# Minibinder design against the Enterobacterales tail fiber assembly protein

Target, a tail fiber assembly protein from Enterobacterales: MNYIYSAKNNAFYPIELKFEYENSKSWPDDGVAVSDSIFNEFSGQNSTGKIRASDSEGVPIWREQPPLTPDELIMGAENKRKYLIIEANDVINKNNWPSKLILKRLLEVEKISFNEWLDYIDALNAIDTSTAPNITWPIVPA

Starting binder: DLLAQILREIKMLKKMDPKEKKEFDRLVKRFFRKAGGKDFDDDEEEFFDRFLALMFYNPAAAQELLQDALLRFLLARRRRR

Folding the sequences together gives this model.
Amino acid sequence: MNYIYSAKNNAFYPIELKFEYENSKSWPDDGVAVSDSIFNEFSGQNSTGKIRASDSEGVPIWREQPPLTPDELIMGAENKRKYLIIEANDVINKNNWPSKLILKRLLEVEKISFNEWLDYIDALNAIDTSTAPNITWPIVPA
Amino acid sequence: DLLAQILREIKMLKKMDPKEKKEFDRLVKRFFRKAGGKDFDDDEEEFFDRFLALMFYNPAAAQELLQDALLRFLLARRRRR
């Protein structure tokens, strides 16, 4: 057998790469040896939208994916909003626009870009995440 | 080593806050850029768009997607030797 499956990690690990995984302290302690046919069937995405899970023996199976609850959808949207705001602030800070403005070094083209990113952040903050998944996300500035 | 860091951090993906997810996304992109050259092709861009979306809506699925991609990459690299 060429693979193990870790039910805890829901992942396959090739035995031929064991050394690489051990070097990163990532080899699972709950691995079950699986046939190549099990690996070939379960190692990708299921085309019908099912998710990979494990049976009581730790062997992979396909299971119906339950729909996300409204709370899970809202949480996902809130997390996406936080990520996008962090990304926007990172762009603003990497370009030193606030410092350049204070020191009167900000060029007119930079002022346009800075305002576009601030408008983007304002649009993100205005999103009503309770309407997830029916959210129109603002277009990221160039 | 970027790969070793990715393999350690991927197990914690569903516990990551948005800042940690951003840092992890950048780590993964940096690894694949180094391994594949300078720019992502259309298939790679599609993969990263999907991975980013899953990190927020279904972190368990994001972990599966990345684990499978890393596995396929490592096997392909080893078999070219």

Every structure and every binding outcome described here is computed from modeled complexes of target and binder; none is measured.

## Helix 4 and its neighbors

With A4G + R79K, step 1, this binder is predicted to grip the target about as well as the starting design, which remains the current lead. A4 sits in the binder's helix 1 and R79 near the end of its helix 4. The model finds no dependable placement of the binder on the target, before or after, so no contact can be assigned to either residue. R79K is a mild change that keeps the positive charge, while A4G removes a small methyl group. The contacts cannot say whether either matters.

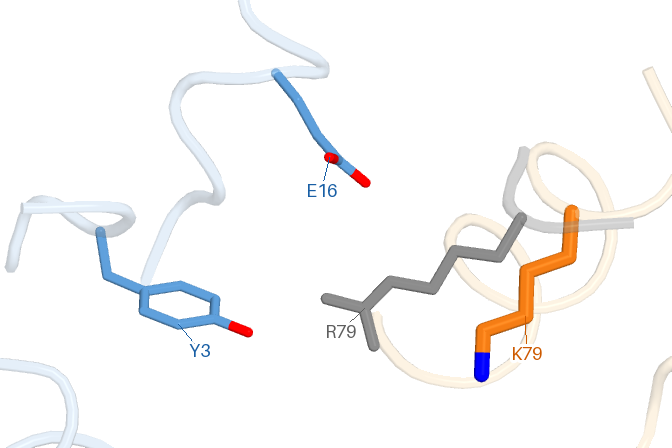
Close-up of R79K, with the old side chain in gray, the new one in orange and target residues Y3 and E16 in blue. These views use one predicted model apiece and draw its polar contacts as dashes; the text goes by what most predictions agree on, which may be fewer bonds.

It is the Y57N + Q67M variant whose binding is assessed in step 2, and that binding is predicted to be weaker than the current lead's. Y57 lies in helix 3 of the binder and Q67 in helix 4. Y57N trades a large aromatic side chain for a small polar one, and Q67M trades a polar side chain for a greasy one. With no trustworthy pose on either side of the comparison, the loss cannot be traced to a contact or pinned on one mutation. The lead stays as it is.

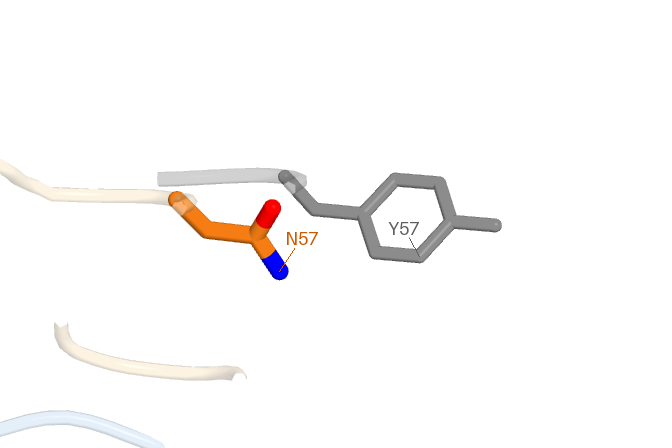
Close-up of Y57N, with the old binder laid onto the new pose and no target residue close enough to be drawn.

On the matter of L75V, the lone mutation of step 3, predicted binding suffers. L75 is in the binder's helix 4. Valine is still nonpolar but shorter, so one possible reading is that this position needs leucine's full reach. The placement is too uncertain to test that against contacts, and L75 is kept.

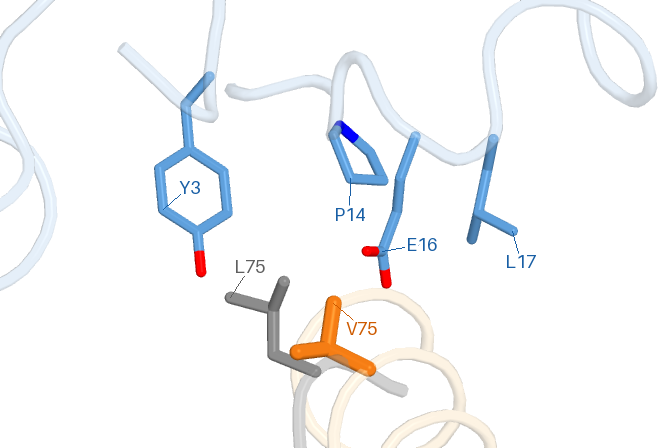
Close-up of L75V beside target residues Y3, P14, E16 and L17.

With R72T, step 4, this binder is predicted to grip the target worse than the lead does. R72 is another helix 4 residue, and threonine removes both its length and its positive charge. Since nothing else changes, the cost belongs to this mutation, although the unsettled pose does not show which interaction, if any, is lost. R72 remains.

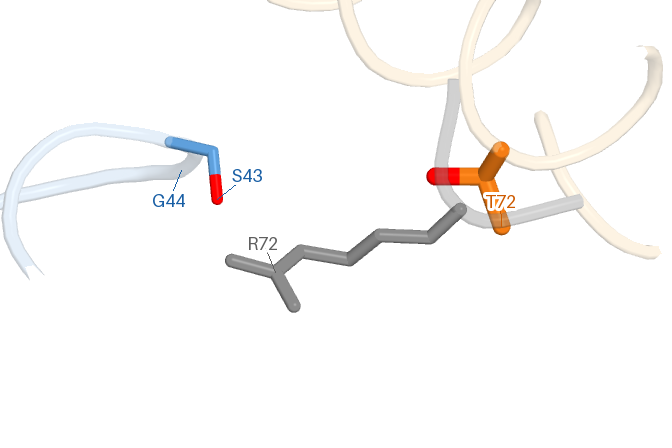
Close-up of R72T beside target residues S43 and G44.

Step 5 assesses the R26N + N58S + R72N variant, whose binding is also predicted to be weaker than the current lead's. R26 is in helix 2, N58 in the loop before helix 4, and R72 in helix 4. Two positive charges disappear together, and the loop residue shrinks. Loss of charge at position 72 again accompanies a poorer result, but the three mutations arrive together and no reliable contacts separate them. None is carried forward.

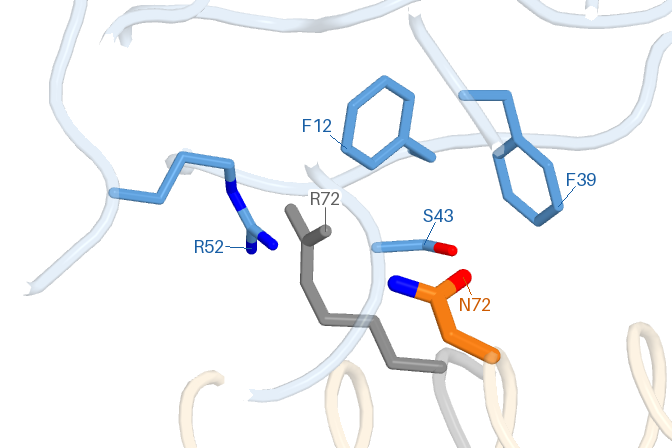
Close-up of R72N, with the old binder laid onto the new pose, beside target residues F12, F39, S43 and R52.

On the matter of Y57W + Q63R + R79Y, step 6, predicted binding is essentially unaffected. Y57W keeps an aromatic ring in helix 3 and enlarges it. In helix 4, Q63R adds a positive charge and R79Y removes one. The model still offers no firm placement, so the contacts cannot show whether these changes are individually harmless or offset one another. The starting design remains the lead.

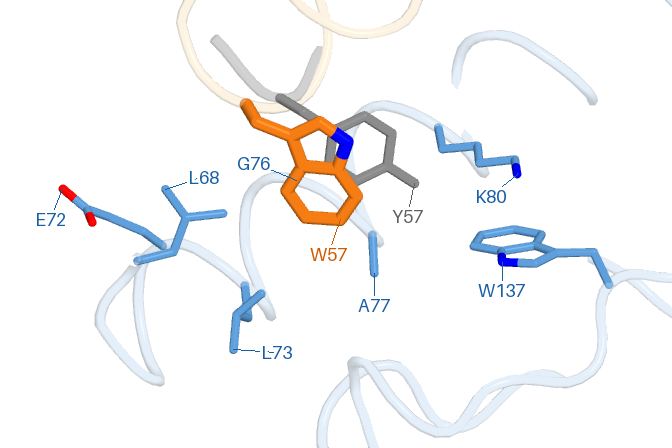
Close-up of Y57W beside target residues L68, E72, L73, G76, A77, K80 and W137.

## Helix 3 with helices 1 and 4

With A53E + Q63R, step 7, this binder is predicted to grip the target far better, and both mutations enter the current lead. E53 brings a negative charge to helix 3, and R63 a positive one to the start of helix 4. The model now settles on a confident pose, yet neither new side chain holds a steady contact with the target in it. The contacts therefore leave the size of the gain unexplained. Q63R was already present in step 6 without a clear benefit, but in different company, so the credit stays shared.

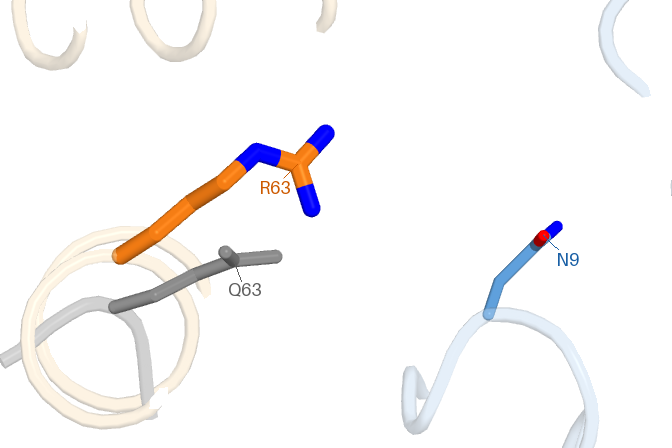
Close-up of Q63R beside target residue N9.

Step 8 assesses the L13N + E46A + L71F variant, and its binding is predicted to be far weaker than that of the current lead. In the lead, L13 of helix 1 packs against the target's Y21, L71 of helix 4 sits against F12 and P14, and E46 of helix 3 only grazes Q45. With all three changed, the confident pose is gone. Putting polar asparagine where leucine met an aromatic ring may contribute, but the larger ring at position 71 could equally be at fault. All three are dropped.

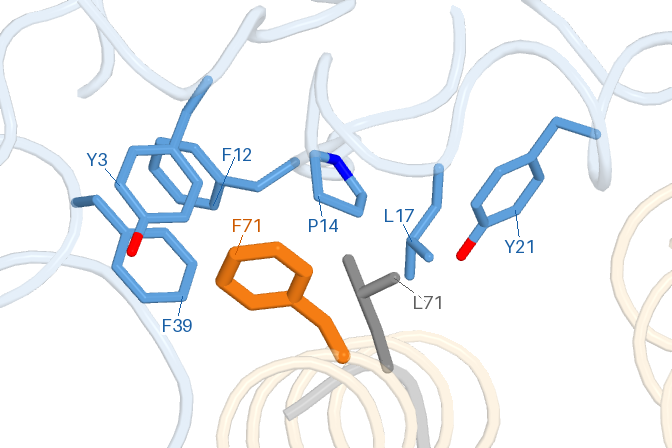
Close-up of L71F beside target residues Y3, F12, P14, L17, Y21 and F39.

On the matter of L13E + R50F + N58Q, step 9, predicted binding suffers badly. L13 packs on the target's Y21 in the lead. R50, in helix 3, packs on G49 and its side chain hydrogen-bonds to that residue's backbone, while N58 lightly touches I51 and Q65. The variant has no dependable pose. A charged group in place of leucine at 13 and the loss of R50's polar contact are both plausible costs, which this combination cannot separate. The lead is unchanged.

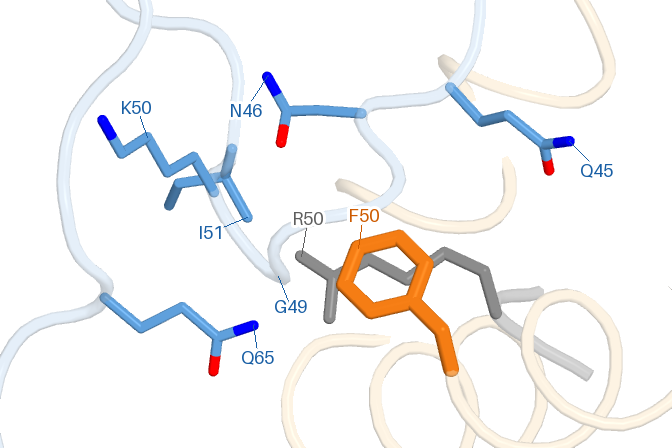
Close-up of R50F beside target residues Q45, N46, G49, K50, I51 and Q65.

## Helices 1 and 2

With L7E, step 10, this binder is predicted to grip the target about as well as the lead. L7, in helix 1, has no steady target contact to lose, and glutamate there only brushes Y21 and S24. Elsewhere, the binder's K15 gives up its packing on E20. The near-tie suggests that leucine contributes little at position 7 in this particular pose. The mutation is not kept.

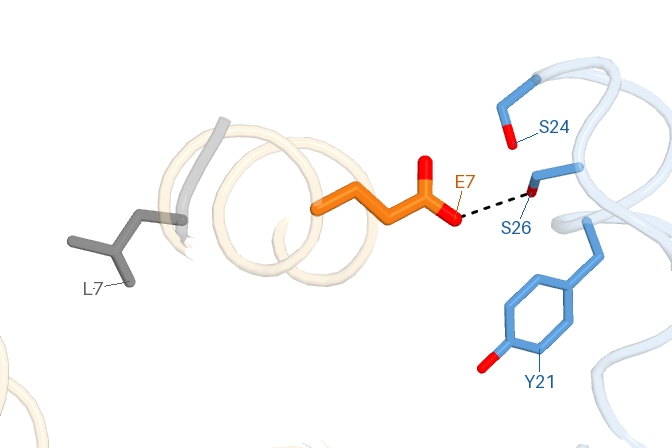
Close-up of L7E, with the old binder laid onto the new pose, beside target residues Y21, S24 and S26.

It is the R33K + L74I variant that step 11 assesses, and its binding is predicted to be on par with that of the current lead. R33, in helix 2, lightly touches the target's I86 and E87; L74, in helix 4, lightly touches L17. Both touches vanish, as does the packing of the binder's F56 on G76. These are conservative swaps, charge for charge and nonpolar for nonpolar, at positions with little contact to give up, which may be why so little changes. The lead keeps R33 and L74.

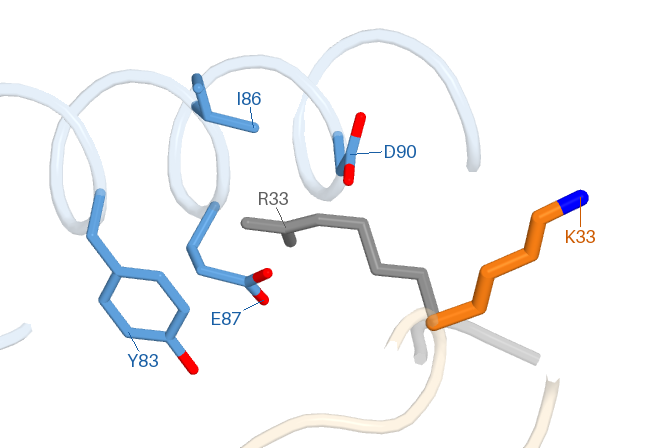
Close-up of R33K beside target residues Y83, I86, E87 and D90.

On the matter of R33K + E64V, step 12, predicted binding is again about level. K33 now lies near the target's K94, a pairing of like charges. At the start of helix 4, E64 packs on N10 and hydrogen-bonds to it; V64 keeps the packing but cannot make the side-chain hydrogen bond. Its loss has no visible price here, so that bond may be worth little, though the paired mutation leaves room for doubt. Neither change is adopted.

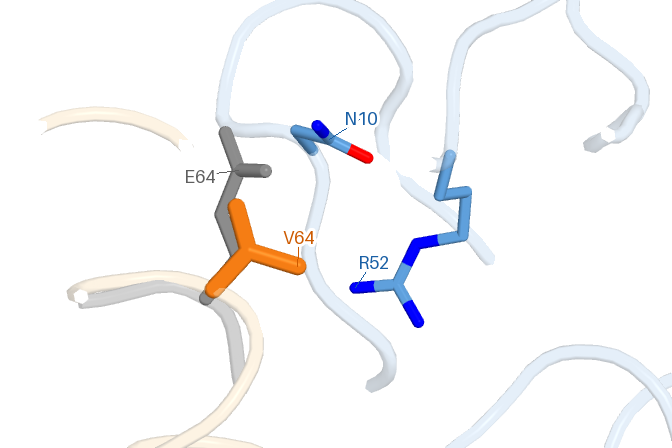
Close-up of E64V beside target residues N10 and R52.

With L13I + K22Y + R50E, step 13, this binder is predicted to grip the target far better, and all three mutations join the current lead. K22, in helix 2, had no steady contact; Y22 packs on the target's Y83, I86, E87 and D90 and hydrogen-bonds to D90. The whole pose shifts. I13 no longer holds Y21, but L7 now packs on Y21 and S24, and K11 reaches the backbone of K25. E50 merely brushes Q45, in place of R50's contacts with G49. K15 loses E20, and F56 loses its contacts with G76 and N79. The new aromatic contacts at 22 are a likely source of the gain, but the three changes are not separated.

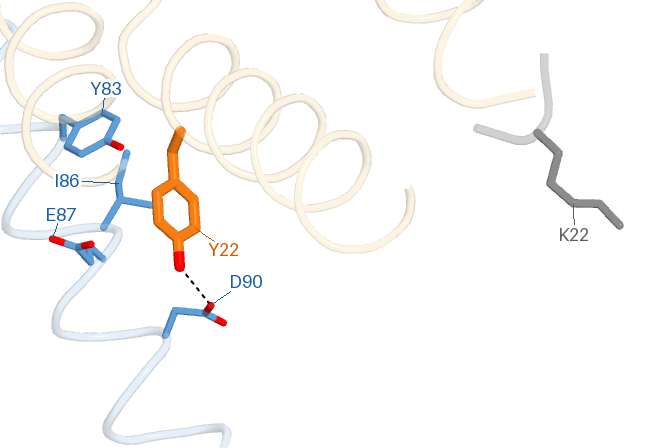
Close-up of K22Y, with the old binder laid onto the new pose, beside target residues Y83, I86, E87 and D90.

Step 14 assesses the D25E + N58D variant, whose binding is predicted to be weaker than the new lead's. D25, in helix 2, hydrogen-bonds to the target's Y83, and the longer glutamate does the same. In the loop, N58 goes from a light touch on Q65 to a hydrogen bond, and the binder's E50 gains one to Q45. By contacts alone the variant looks no poorer, so they do not explain the decline. D25 and N58 stay.

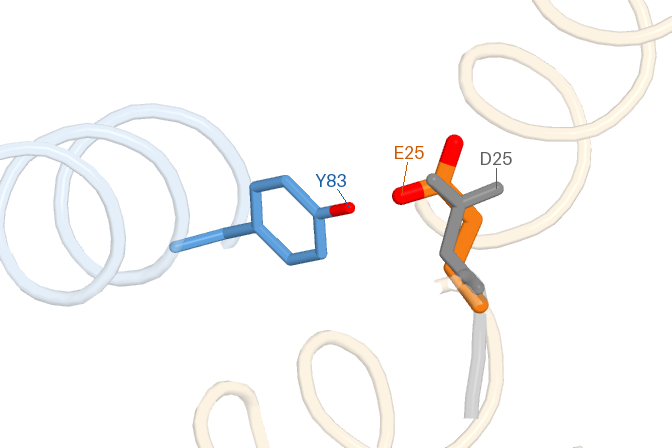
Close-up of D25E beside target residue Y83.

## Around Y83 and the start of helix 4

On the matter of F56L + N58I + L71S, step 15, predicted binding suffers severely. In the lead, F56 of helix 3 packs on the target's N79, K80 and Y83, while L71 of helix 4 packs on F12, P14 and F39. N58 only grazes Q65. The variant loses its confident pose. Small, polar serine is a poor substitute for leucine among nonpolar neighbors, and leucine gives up the aromatic ring at 56; either could weigh heavily, but the blame cannot be divided. The lead stands.

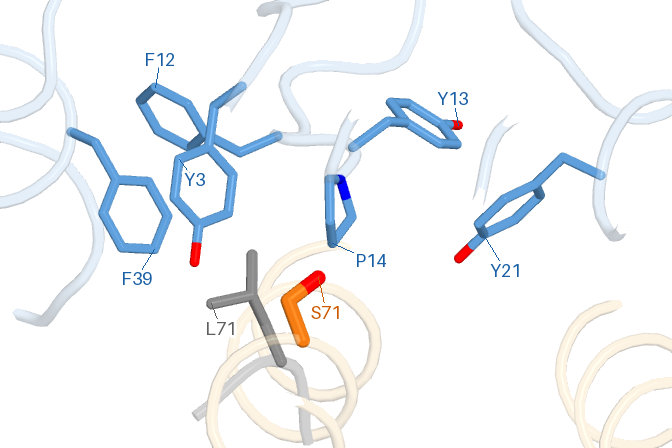
Close-up of L71S beside target residues Y3, F12, Y13, P14, Y21 and F39.

With L7Y + Y22R + L52E, step 16, this binder is predicted to grip the target far worse. Y7 loses L7's packing on Y21 and S24. R22 still packs on Y83 and E87 and forms a salt bridge with D90, but it no longer packs on I86. In helix 3, L52 packs on Y83, whereas E52 scarcely reaches it. The binder's L3 gains packing on Y21, while K11 and R78 lose their contacts with K25 and E16. The weakened nonpolar packing may outweigh the new salt bridge, though no single mutation can be blamed. None is kept.

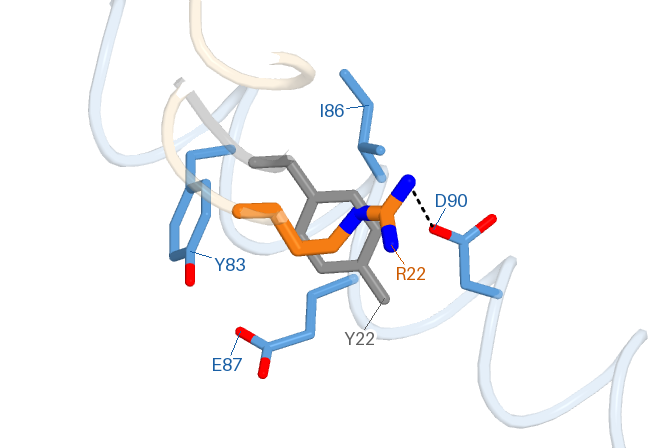
Close-up of Y22R beside target residues Y83, I86, E87 and D90.

Step 17 assesses Y22K alone, and its binding is predicted to be far weaker than the current lead's. Lysine holds none of the tyrosine's contacts with Y83, I86, E87 and D90. The damage spreads along helix 2: K21 no longer packs on Y83, and R26 loses its salt bridge with D90, although it also moves away from the like-charged K94. A likely reason is that lysine's charged, flexible chain does not replace tyrosine's broad packing surface. Y22 stays.

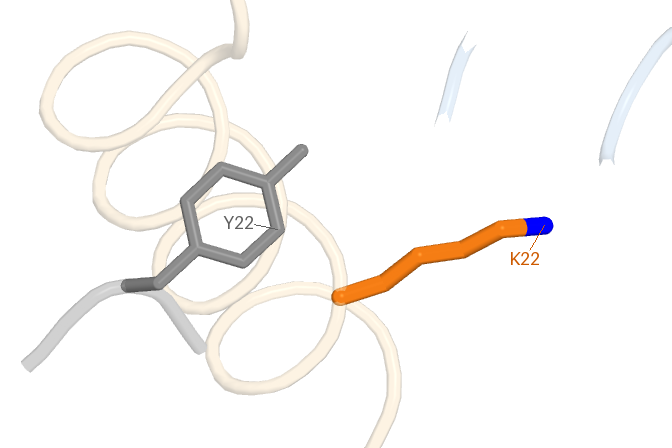
Close-up of Y22K, with the old binder laid onto the new pose and no target residue close enough to be drawn.

On the matter of Y22L, step 18, predicted binding is practically unaffected. Leucine has no hydroxyl group, so the hydrogen bond to D90 goes, but packing on Y83, I86 and E87 remains. The binder's E64 gains packing on R52, while L7 loses S24 and K11 loses the backbone of K25. Bulky nonpolar contact therefore seems to matter more at position 22 than the hydrogen bond or the ring itself. The lead retains tyrosine.

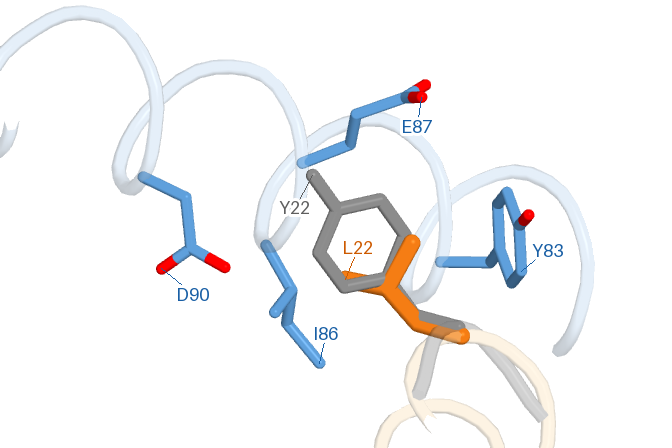
Close-up of Y22L beside target residues Y83, I86, E87 and D90.

With E64Q, step 19, this binder is predicted to grip the target better, and the mutation enters the lead. E64 packs on N10 and hydrogen-bonds to it. The uncharged Q64 instead packs on I51 and R52, and its side chain hydrogen-bonds to the backbone of R52. N58 also gains a hydrogen bond to Q65, while L7 loses S24, K11 loses K25 and Y57 loses A77. The new contacts at 64 plausibly outweigh those losses.

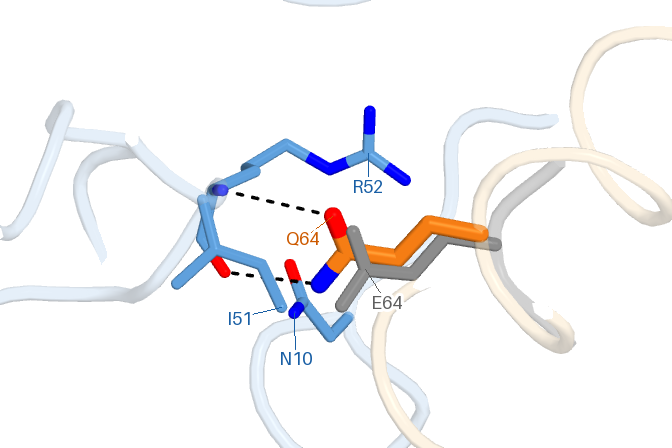
Close-up of E64Q beside target residues N10, I51 and R52.

## The final design

The last lead is the best design overall. It carries L13I, K22Y, R50E, A53E, Q63R and E64Q, and is predicted to bind far better than the starting binder.

Final binder: DLLAQILREIKMIKKMDPKEKYEFDRLVKRFFRKAGGKDFDDDEEEFFDEFLELMFYNPAAARQLLQDALLRFLLARRRRR

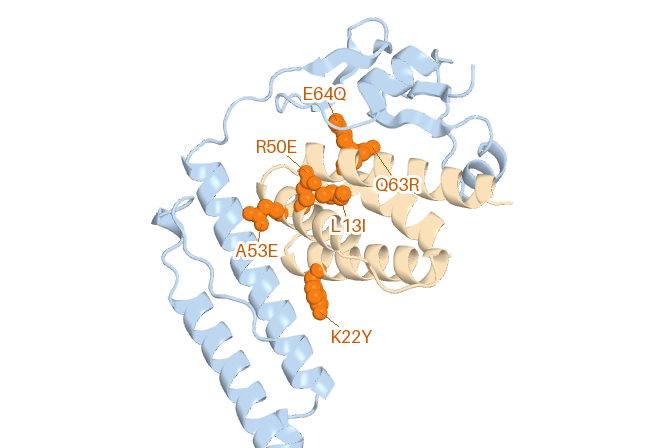
The whole final complex, with the target in pale blue, the binder in pale orange and the side chains that differ from the start as orange spheres.

## What this target wants from a binder

The predictions favor a bulky nonpolar or aromatic side chain at binder position 22, facing the target's Y83 and I86. Tyrosine and leucine perform about equally there, while lysine alone is very costly. Around the same patch, F56 and L52 pack on Y83 and D25 hydrogen-bonds to it. Keeping all three is the cautious choice, though their replacements were tried only in combinations.

Helix 4 supplies a second nonpolar strip. L71 packs on F12, P14 and F39, and L75 on P14, E16 and L17. Shortening L75 to valine is predicted to hurt by itself. Both phenylalanine and serine at 71 appear in variants that fare far worse, always with other changes, so leucine is the safer choice rather than a proven need.

Polar contacts frame these strips. R72 hydrogen-bonds to S43 in the final model, and replacing it with threonine alone is unfavorable; an arginine is favored there. D68 pairs with R52, and R78 and R79 pair with E16, matching opposite charges. At 64, glutamine is favored over glutamate, with its side chain bonded to the R52 backbone. E53 now forms a salt bridge with K80, and R63 hydrogen-bonds to the backbone of N9, but their shared gain came before either contact was steady.

What the predictions advise against is lysine at 22, a shortened side chain at 75 and loss of the arginine at 72. Polar or charged replacements at 13, and any of the tested changes at 58, also deserve caution, but they were never tested alone. A new hydrogen bond or salt bridge is no guarantee of a gain: steps 14 and 16 both add such contacts and still lose ground.